# A nanobody against heat shock protein 15

The site on bacterial heat shock protein 15 posed a problem of polar chemistry. Its strands and loops mixed acidic side chains with arginines and amides, offering little hydrophobic surface. A binder had to repay the cost of displacing water with well-placed hydrogen bonds and charge pairs. All structures and binding effects described here were computed, not measured.

Target sequence: MSNDQGVRLDRWLFAARFFKTRHLASEAAHRNHVVVNQQRAKPGKRVFTGDRVSLRKGPLTYDIEIIDLAEKRLAPARAAALYQEDDDSCERRRLRQAELQQQRNVGVAHGRPDKRQRRQLTKFRNL

Starting nanobody: QVQLVESGGGLVQAGGSLRLSCAASGFAFIFIYARWYRQAPGKEREWVAAINLEKGRTYYADSVKGRFTISRDNAKNTVYLQMNSLKPEDTAVYYCNVEEKVPGGQYLAYWGQGTQVTVSA

Structure prediction before any mutation:
């Protein structure tokens, strides 16, 4: 694909399967959840190979480099080939997911915990 | 805290070559990405080339492919743009942009003040 004209940010995010619909991708950009080359980006901003994208999706952040362009939604394996995530980004997401799961485990133990559950709750709080 | 200084611009005849440098100074943690942009009078700034400073992957605008080469010297915190087969339409102020990774998982971007490239017919 020629890099001359780029691809709309919302279409690229949809093609790369970061969002299930182009509308959701457009909304994420409107809500300033997507930054391109360290600047806020509107859904219609054209992106190119070599652009850096920081994307917030719920509590998780992805820092990626655009490797290739596409306008139409691709199958998962091909969509993953459109970008390269920073190694640090992957690790930060993994740690954040573990932290959130730990918080949910404390909430799931809601109610009158027995002695064993109280020790587990205390252990999670001390982490 | 980081300052970028572009150099190597000047006047050159069409078909000639220039090598631009972008040297980073000041305190920095890790530079991870660099780009060259250019802006001609009365026109919007346009992207020219980019390099992933950690992995070496390079990218070029279609208008410069095959003529320009971006490269790096990480030991000197310097990024280069080798410009060959220059054309009058390459006339512009050239700016470098560098991305630094700082502790805490954040990224900062820095801009140089620019260096003029003028290509005469």
């Amino acid at each position: 694909m020629s890099n001359d004209q780029g691809v709309r940010l919302d279409r690229w995010l949809f093609a790369a399967r970061f969002f299930k619909t182009r509308h959701l991708a457009s909304e994420a950009a409107h809500r300033n959840h997507v930054v391109v080359n360290q600047q806020r980006a509107k859904p219609g901003k054209r992106v190119f190979t070599g652009d850096r994208v920081s994307l917030r999706k719920g509590p998780l952040t992805y820092d990626i480099e655009i490797i290739d362009l596409a306008e139409k939604r691709l199958a998962p394996a091909r969509a993953a080939a459109l970008y390269q995530e920073d190694d640090d980004s992957c690790e930060r997401r993994r740690l954040r997911q573990a932290e959130l799961q730990q918080q949910r485990n404390v909430g799931v133990a809601h109610g009158r915990p027995d002695k064993r559950q109280r020790r587990q709750l205390t252990k999670f709080r001390n982490l | 805290q980081v300052q970028l200084v572009e150099s190597g611009g000047g006047l050159v005849q069409a078909g000639g070559s220039l090598r631009l440098s972008c040297a980073a100074s000041g305190f920095a943690f890790i530079f991870i990405y660099a780009r060259w942009y250019r802006q001609a009078p009365g026109k919007e700034r346009e992207w020219v080339a980019a390099i992933n400073l950690e992995k070496g992957r390079t990218y070029y605008a279609d208008s410069v492919k095959g003529r320009f080469t971006i490269s790096r010297d990480n030991a000197k915190n310097t990024v280069y743009l080798q410009m060959n087969s220059l054309k009058p339409e390459d006339t512009a102020v050239y700016y470098c942009n560098v991305e630094e990774k700082v502790p805490g998982g954040q990224y900062l971007a820095y801009w140089g003040q620019g260096t003029q490239v003028t290509v005469s017919a």

Numbering runs sequentially along each chain, without an antibody scheme. Mutations always refer to the binder, and each mutant was made from the incumbent, the best design up to that point.

## The aromatic contacts and their neighbours

Under Y33→A, R57→S, Y59→I and Y107→A, the predicted interface became much weaker, with no reliable pose. Binder Y33 and Y59 had lain against target G50 and E65, binder R57 had formed a salt bridge with E65, and binder Y107 had hydrogen-bonded to target D86. The smaller replacements probably left these partners unsatisfied, though no single mutation could be blamed.

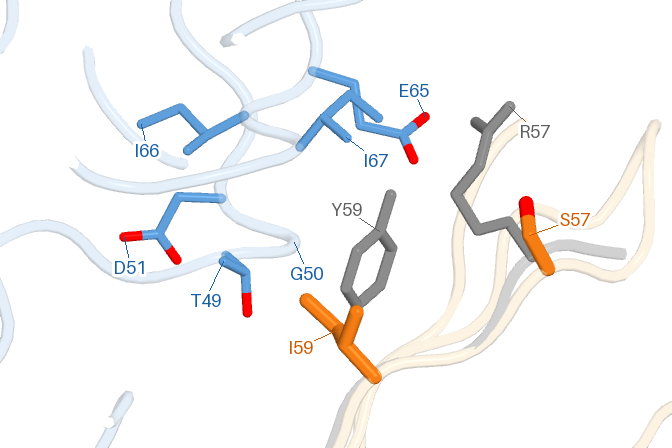
Y59→I and R57→S near target T49, G50, E65 and I67, overlaid on the earlier pose, with old side chains gray, new ones orange and target residues blue. Throughout, dashed lines are the polar contacts of just the one model drawn; some don't hold up in repeat predictions, and the text doesn't count them.

Versus the incumbent, Y107→L alone was predicted to bind far worse, and its placement was uncertain. This CDR3 tyrosine had rested on target D63 while bonding to D86. Leucine offered neither the flat ring nor the hydroxyl.

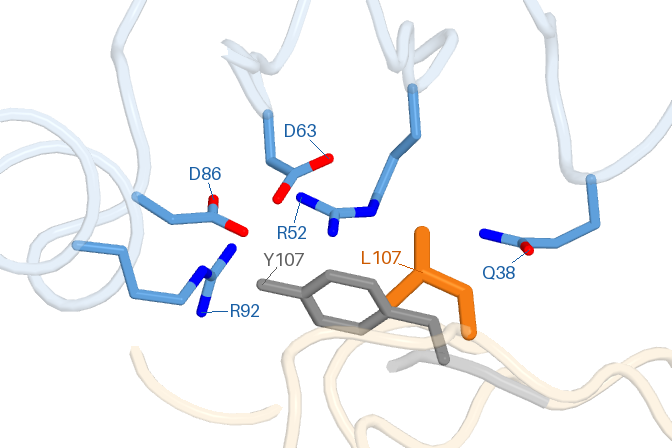
Y107→L near target R52, D63 and D86, overlaid on the earlier pose.

With Y33→M, G104→S, L108→V and A109→G, predicted affinity was raised, and this mutant became the incumbent. In CDR1, methionine kept the tyrosine's packing against target G50, R52 and E65. It lost the hydrogen bond to the G50 backbone, but binder R35 gained one and was no longer close to the like charge of target R52. Binder I32 and W47 gained contact with target R52 and N3, respectively. Since binder S104 made no lasting contact and V108 and G109 only grazed target Q38, the benefit may have come from a resettling of the interface.

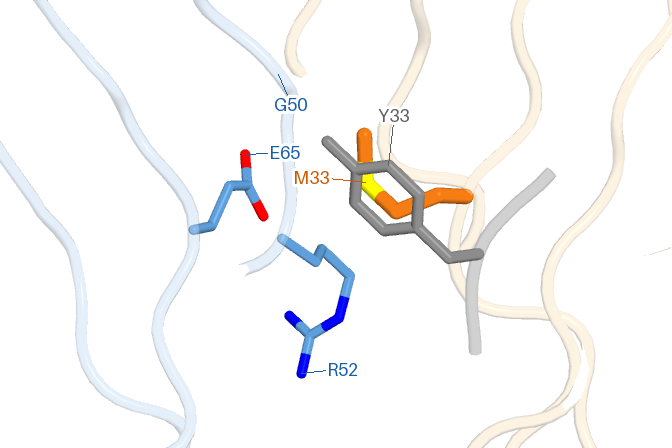
Y33→M beside target G50, R52 and E65.

When A28→T, Q106→T, V108→P and G109→L were modelled, the complex was greatly destabilized and had no dependable pose. Binder positions 28 and 106 had made no lasting contact, while 108 and 109 had skimmed target Q38. Proline could have strained CDR3, or leucine crowded that edge.

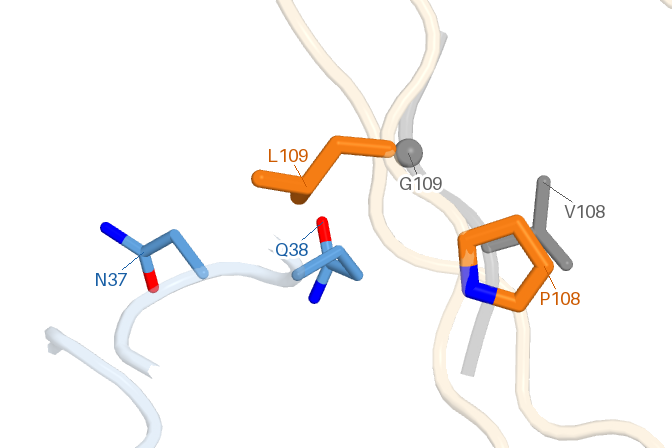
G109→L and V108→P near target N37 and Q38, overlaid on the earlier pose.

The predicted affinity conferred by I32→L, R35→K, Y59→L and Y107→F trailed the incumbent's by a wide margin, and the pose was unresolved. These mutations looked conservative, but they removed the hydroxyls that bonded to target E65, R52 and D86. They also removed the guanidinium that linked target N37 and G50. Similar side chains need not preserve hydrogen bonds, although the individual costs were not separated.

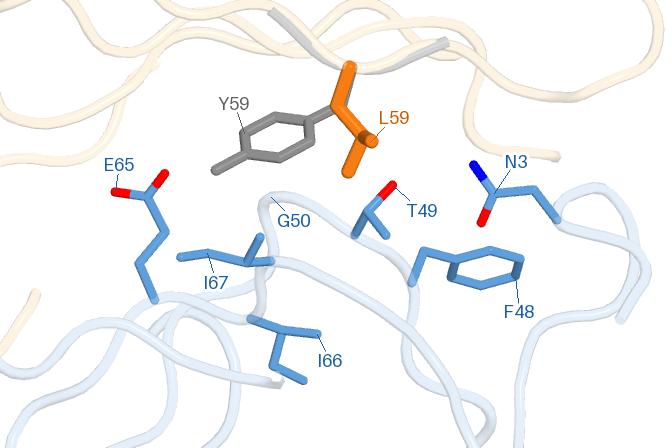
Y59→L near target T49, G50, E65 and I67, overlaid on the earlier pose.

## CDR1, CDR2 and the charge pairs

Under F29→G, L53→W, K55→R and E99→I, the modelled interface became far weaker and could not be placed reliably. Of these binder residues, only E99 had held steady contacts, hydrogen-bonding to target Q38 and pairing with R52. Isoleucine could do neither, making it a plausible but unproven cause.

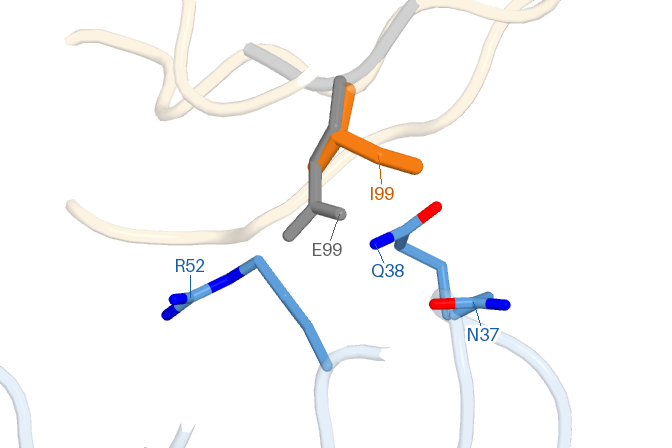
E99→I near target N37, Q38 and R52, overlaid on the earlier pose.

Versus the incumbent, G56→N was predicted to bind better, and it was carried forward. Neither residue at this CDR2 position touched the target consistently. However, nearby binder N52 gained packing against target E65, and like-charge approaches disappeared between binder D62 and target D4 and between binder K101 and target R92. The effect was presumably indirect.

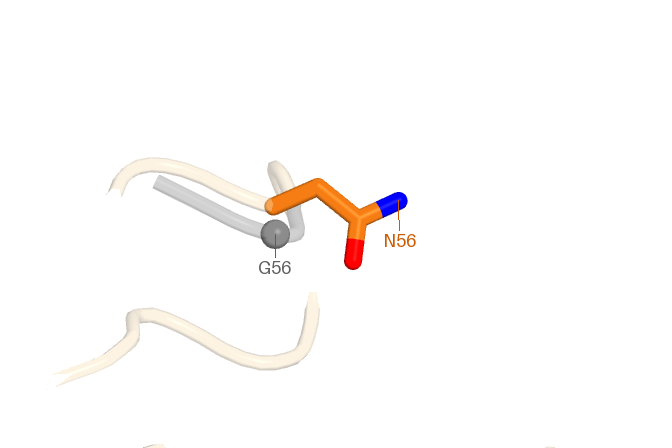
G56→N, with no target residue close enough to be drawn.

With F31→P, predicted affinity was sharply lowered. This position had no lasting target contact before or after, so the contacts did not explain the result. Proline may have distorted CDR1 just ahead of binder I32 and M33.

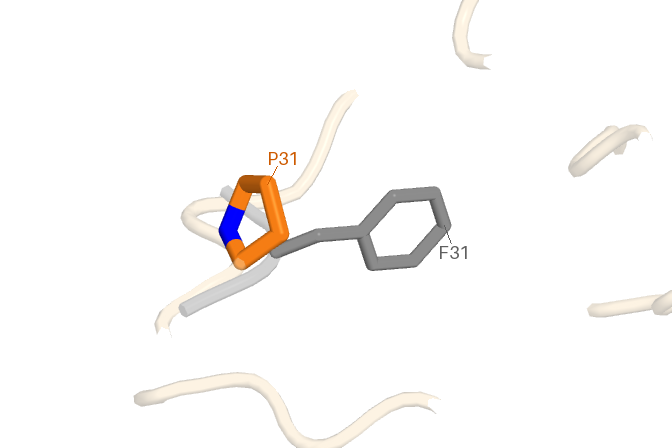
F31→P, with no target residue close enough to be drawn.

## The surface from target Q38 to E65

When Y107→N was modelled, the complex was strongly destabilized. Tyrosine had covered target Q38, R52 and D63 and bonded to D86, whereas asparagine merely brushed Q38 and R52. Binder M33 also lost contact with target E65. Polarity alone evidently did not replace the long aromatic side chain.

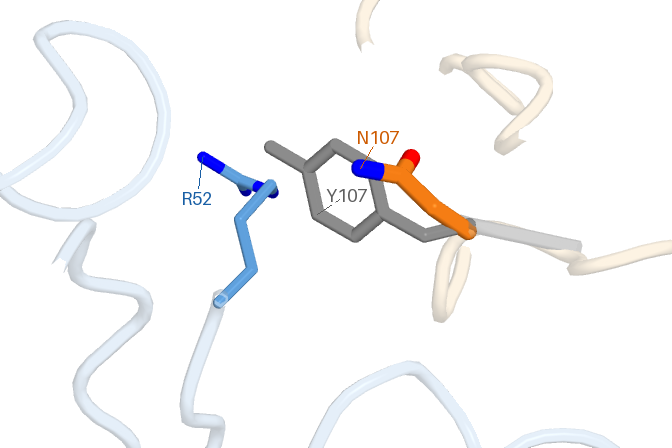
Y107→N near target R52, with the old binder overlaid on the new pose.

The affinity expected from A50→F, N52→I, R57→K and K101→R fell far below the incumbent's, with no trustworthy pose. Binder N52 and R57 had made polar bonds to target E65, and binder K101 had paired with target D88. Isoleucine could not hydrogen-bond through its side chain, and phenylalanine added bulk where alanine had already grazed target T49 and G50. Either might have outweighed the retained positive charges.

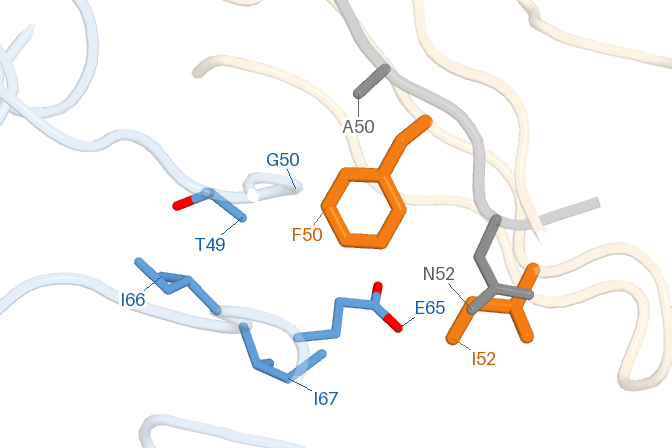
A50→F and N52→I near target T49, G50, E65 and I67.

Under Y107→V, the predicted interface became neither appreciably stronger nor weaker, and the incumbent stayed. Of the tyrosine's contacts, valine kept only the packing against target Q38, and binder E99 lost its salt bridge to target R52. Binder K101 gained a salt bridge to target D86, though it also approached R52. That new pairing may have compensated, showing that tyrosine was not the only workable choice.

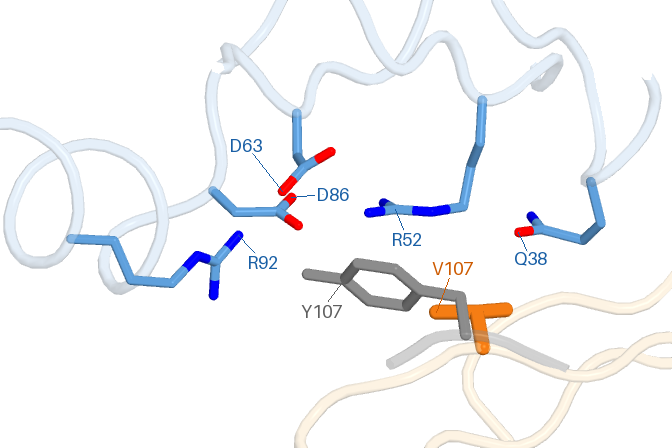
Y107→V amid target Q38, R52, D63 and D86.

Versus the incumbent, F31→I, M33→A, E99→G and G109→L together were predicted to bind much worse, leaving the pose in doubt. Shortening binder M33 and E99 removed side chains that had lain against target R52, including its salt-bridge partner. Leucine also added bulk near target Q38, so several explanations remained open.

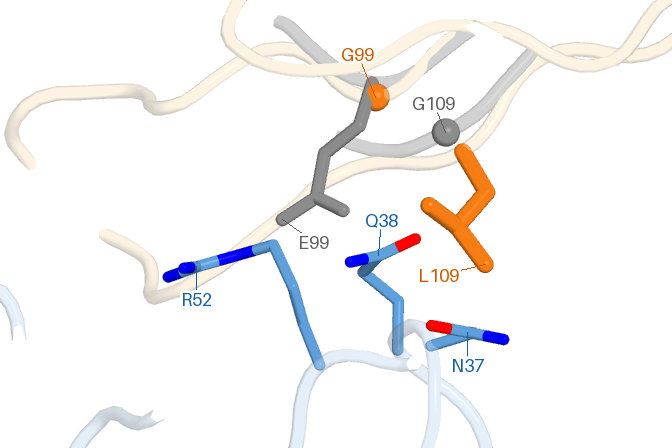
G109→L and E99→G near target N37, Q38 and R52, overlaid on the earlier pose.

## CDR3 and the target helix

With F29→Y, I30→E, P103→A and Q106→I, computed affinity was raised, and the set passed into the incumbent. None of these positions contacted the target steadily, before or after. Yet binder S104 now hydrogen-bonded to target D88 and R92, and binder Y107 gained a bond to target D63. Replacing the proline may have let CDR3 settle against the helix, but that mutation was not tested alone.

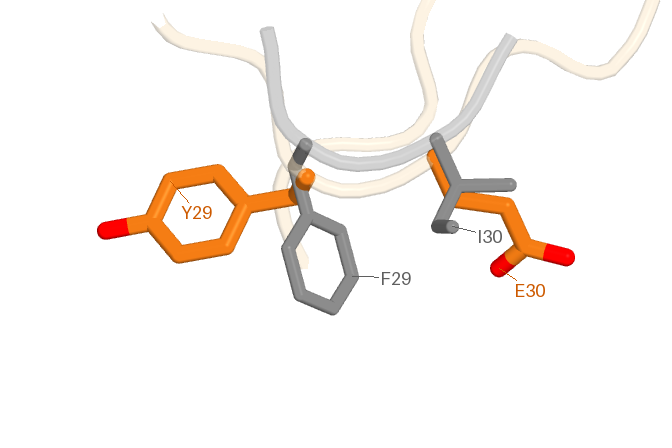
F29→Y and I30→E, with no target residue close enough to be drawn.

When R35→N, K101→R, S104→N and G105→R were modelled, the complex was severely destabilized and its arrangement uncertain. Binder K101 and S104 had engaged the helix at target D88, while binder G105 lay close to target D63, D88 and R92. Larger side chains may have crowded this patch, and asparagine at position 35 probably lacked arginine's reach.

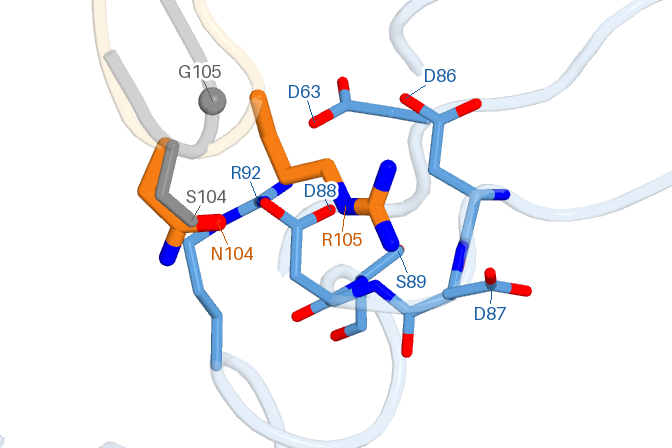
G105→R and S104→N near target D63, D86, D88 and R92, overlaid on the earlier pose.

## Around target N37, Q38 and R52

The predicted affinity conferred by G109→L alone trailed the incumbent's badly, with no dependable pose. Glycine had only skimmed target Q38, and the starting alanine had fitted against it. Leucine was probably too large, which could also have hurt the earlier mutants containing it.

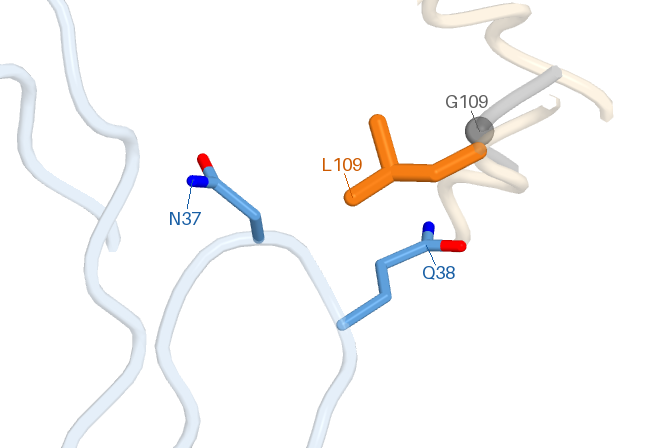
G109→L beside target N37 and Q38.

Under R35→Q, the modelled interface became far weaker and lost a well-defined pose. Arginine had hydrogen-bonded to target N37 and the G50 backbone. Its long, branched donor group seemed to suit that span, consistent with the earlier losses in mutants carrying lysine or asparagine here.

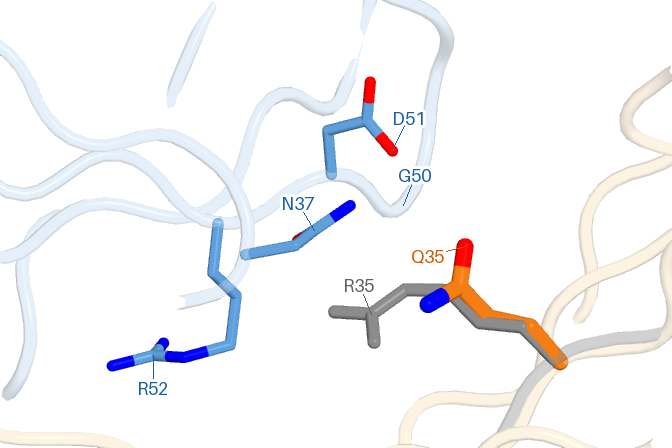
R35→Q near target N37, G50 and R52, overlaid on the earlier pose.

Versus this later incumbent, Y107→L was again predicted to bind far worse. Leucine still lay against target Q38 and R52 but lacked tyrosine's hydrogen bonds to R52, D63 and D86. Binder S104 also lost its bonds to target D88 and R92, suggesting that the ring helped position the loop. No compensating salt bridge appeared, as one had with valine.

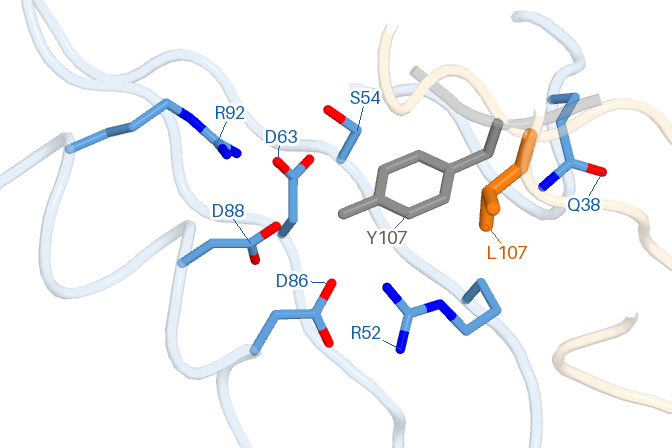
Y107→L amid target Q38, R52, D63, D86, D88 and R92.

With I32→V, M33→E, I106→T and G109→L, predicted affinity was greatly lowered, and no reliable pose emerged. Binder I32 and M33 had both rested on target R52. Glutamate might have paired with that arginine but would also have faced target E65. Because G109→L was damaging alone, little could be inferred about the other mutations.

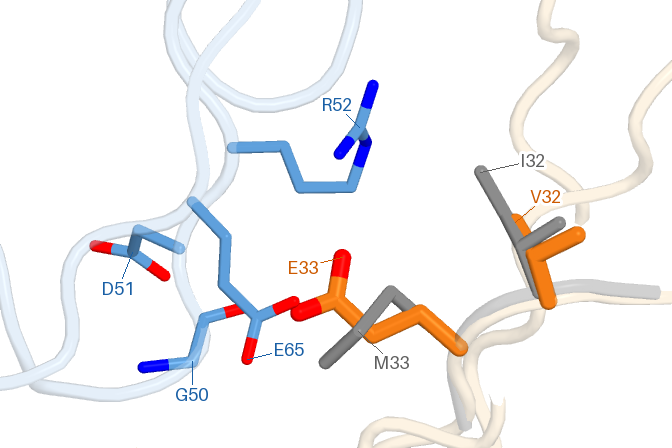
M33→E and I32→V near target G50, R52 and E65, overlaid on the earlier pose.

## What the target wanted

The best design carried F29→Y, I30→E, Y33→M, G56→N, P103→A, G104→S, Q106→I, L108→V and A109→G. It was predicted to bind far better than the start, with a confidently modelled interface.

Final nanobody: QVQLVESGGGLVQAGGSLRLSCAASGFAYEFIMARWYRQAPGKEREWVAAINLEKNRTYYADSVKGRFTISRDNAKNTVYLQMNSLKPEDTAVYYCNVEEKVASGIYVGYWGQGTQVTVSA

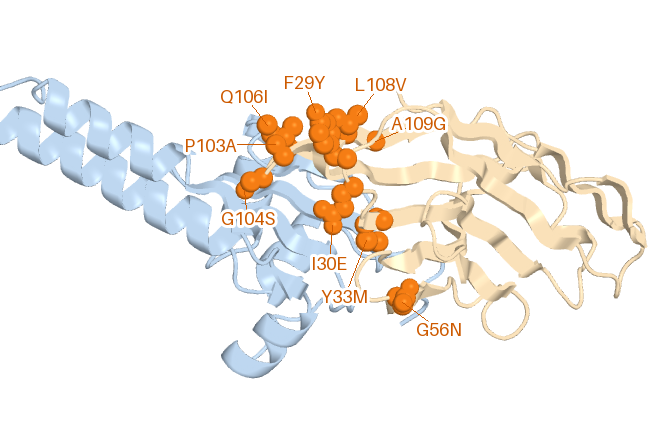
The final complex, with the target pale blue, the binder pale orange and side chains that differ from the start as orange spheres.

The predictions favored polar partners with the right reach. The clearest cases were binder R35, spanning target N37 and G50, and binder Y107, packing and hydrogen-bonding around target R52, D63 and D86. Valine roughly matched that tyrosine in an earlier incumbent, with rearranged salt bridges.

Other preferences rested on modelled contacts and combined mutations. Target E65 took hydrogen-bond donors and positive charge from binder N52, R57 and Y59. Target R52 took nonpolar packing from binder I32 and M33 and an acid from E99. The target helix paired with binder K101 and the small hydroxyl of S104, while framework residues W47, Y60, D62 and S63 held the target's N-terminal loop.

The predictions favored keeping binder position 109 small and avoiding proline at 31, glutamine at 35, and leucine or asparagine at 107. They also rewarded some changes outside direct contact, such as G56→N, apparently through their effect on neighbouring residues.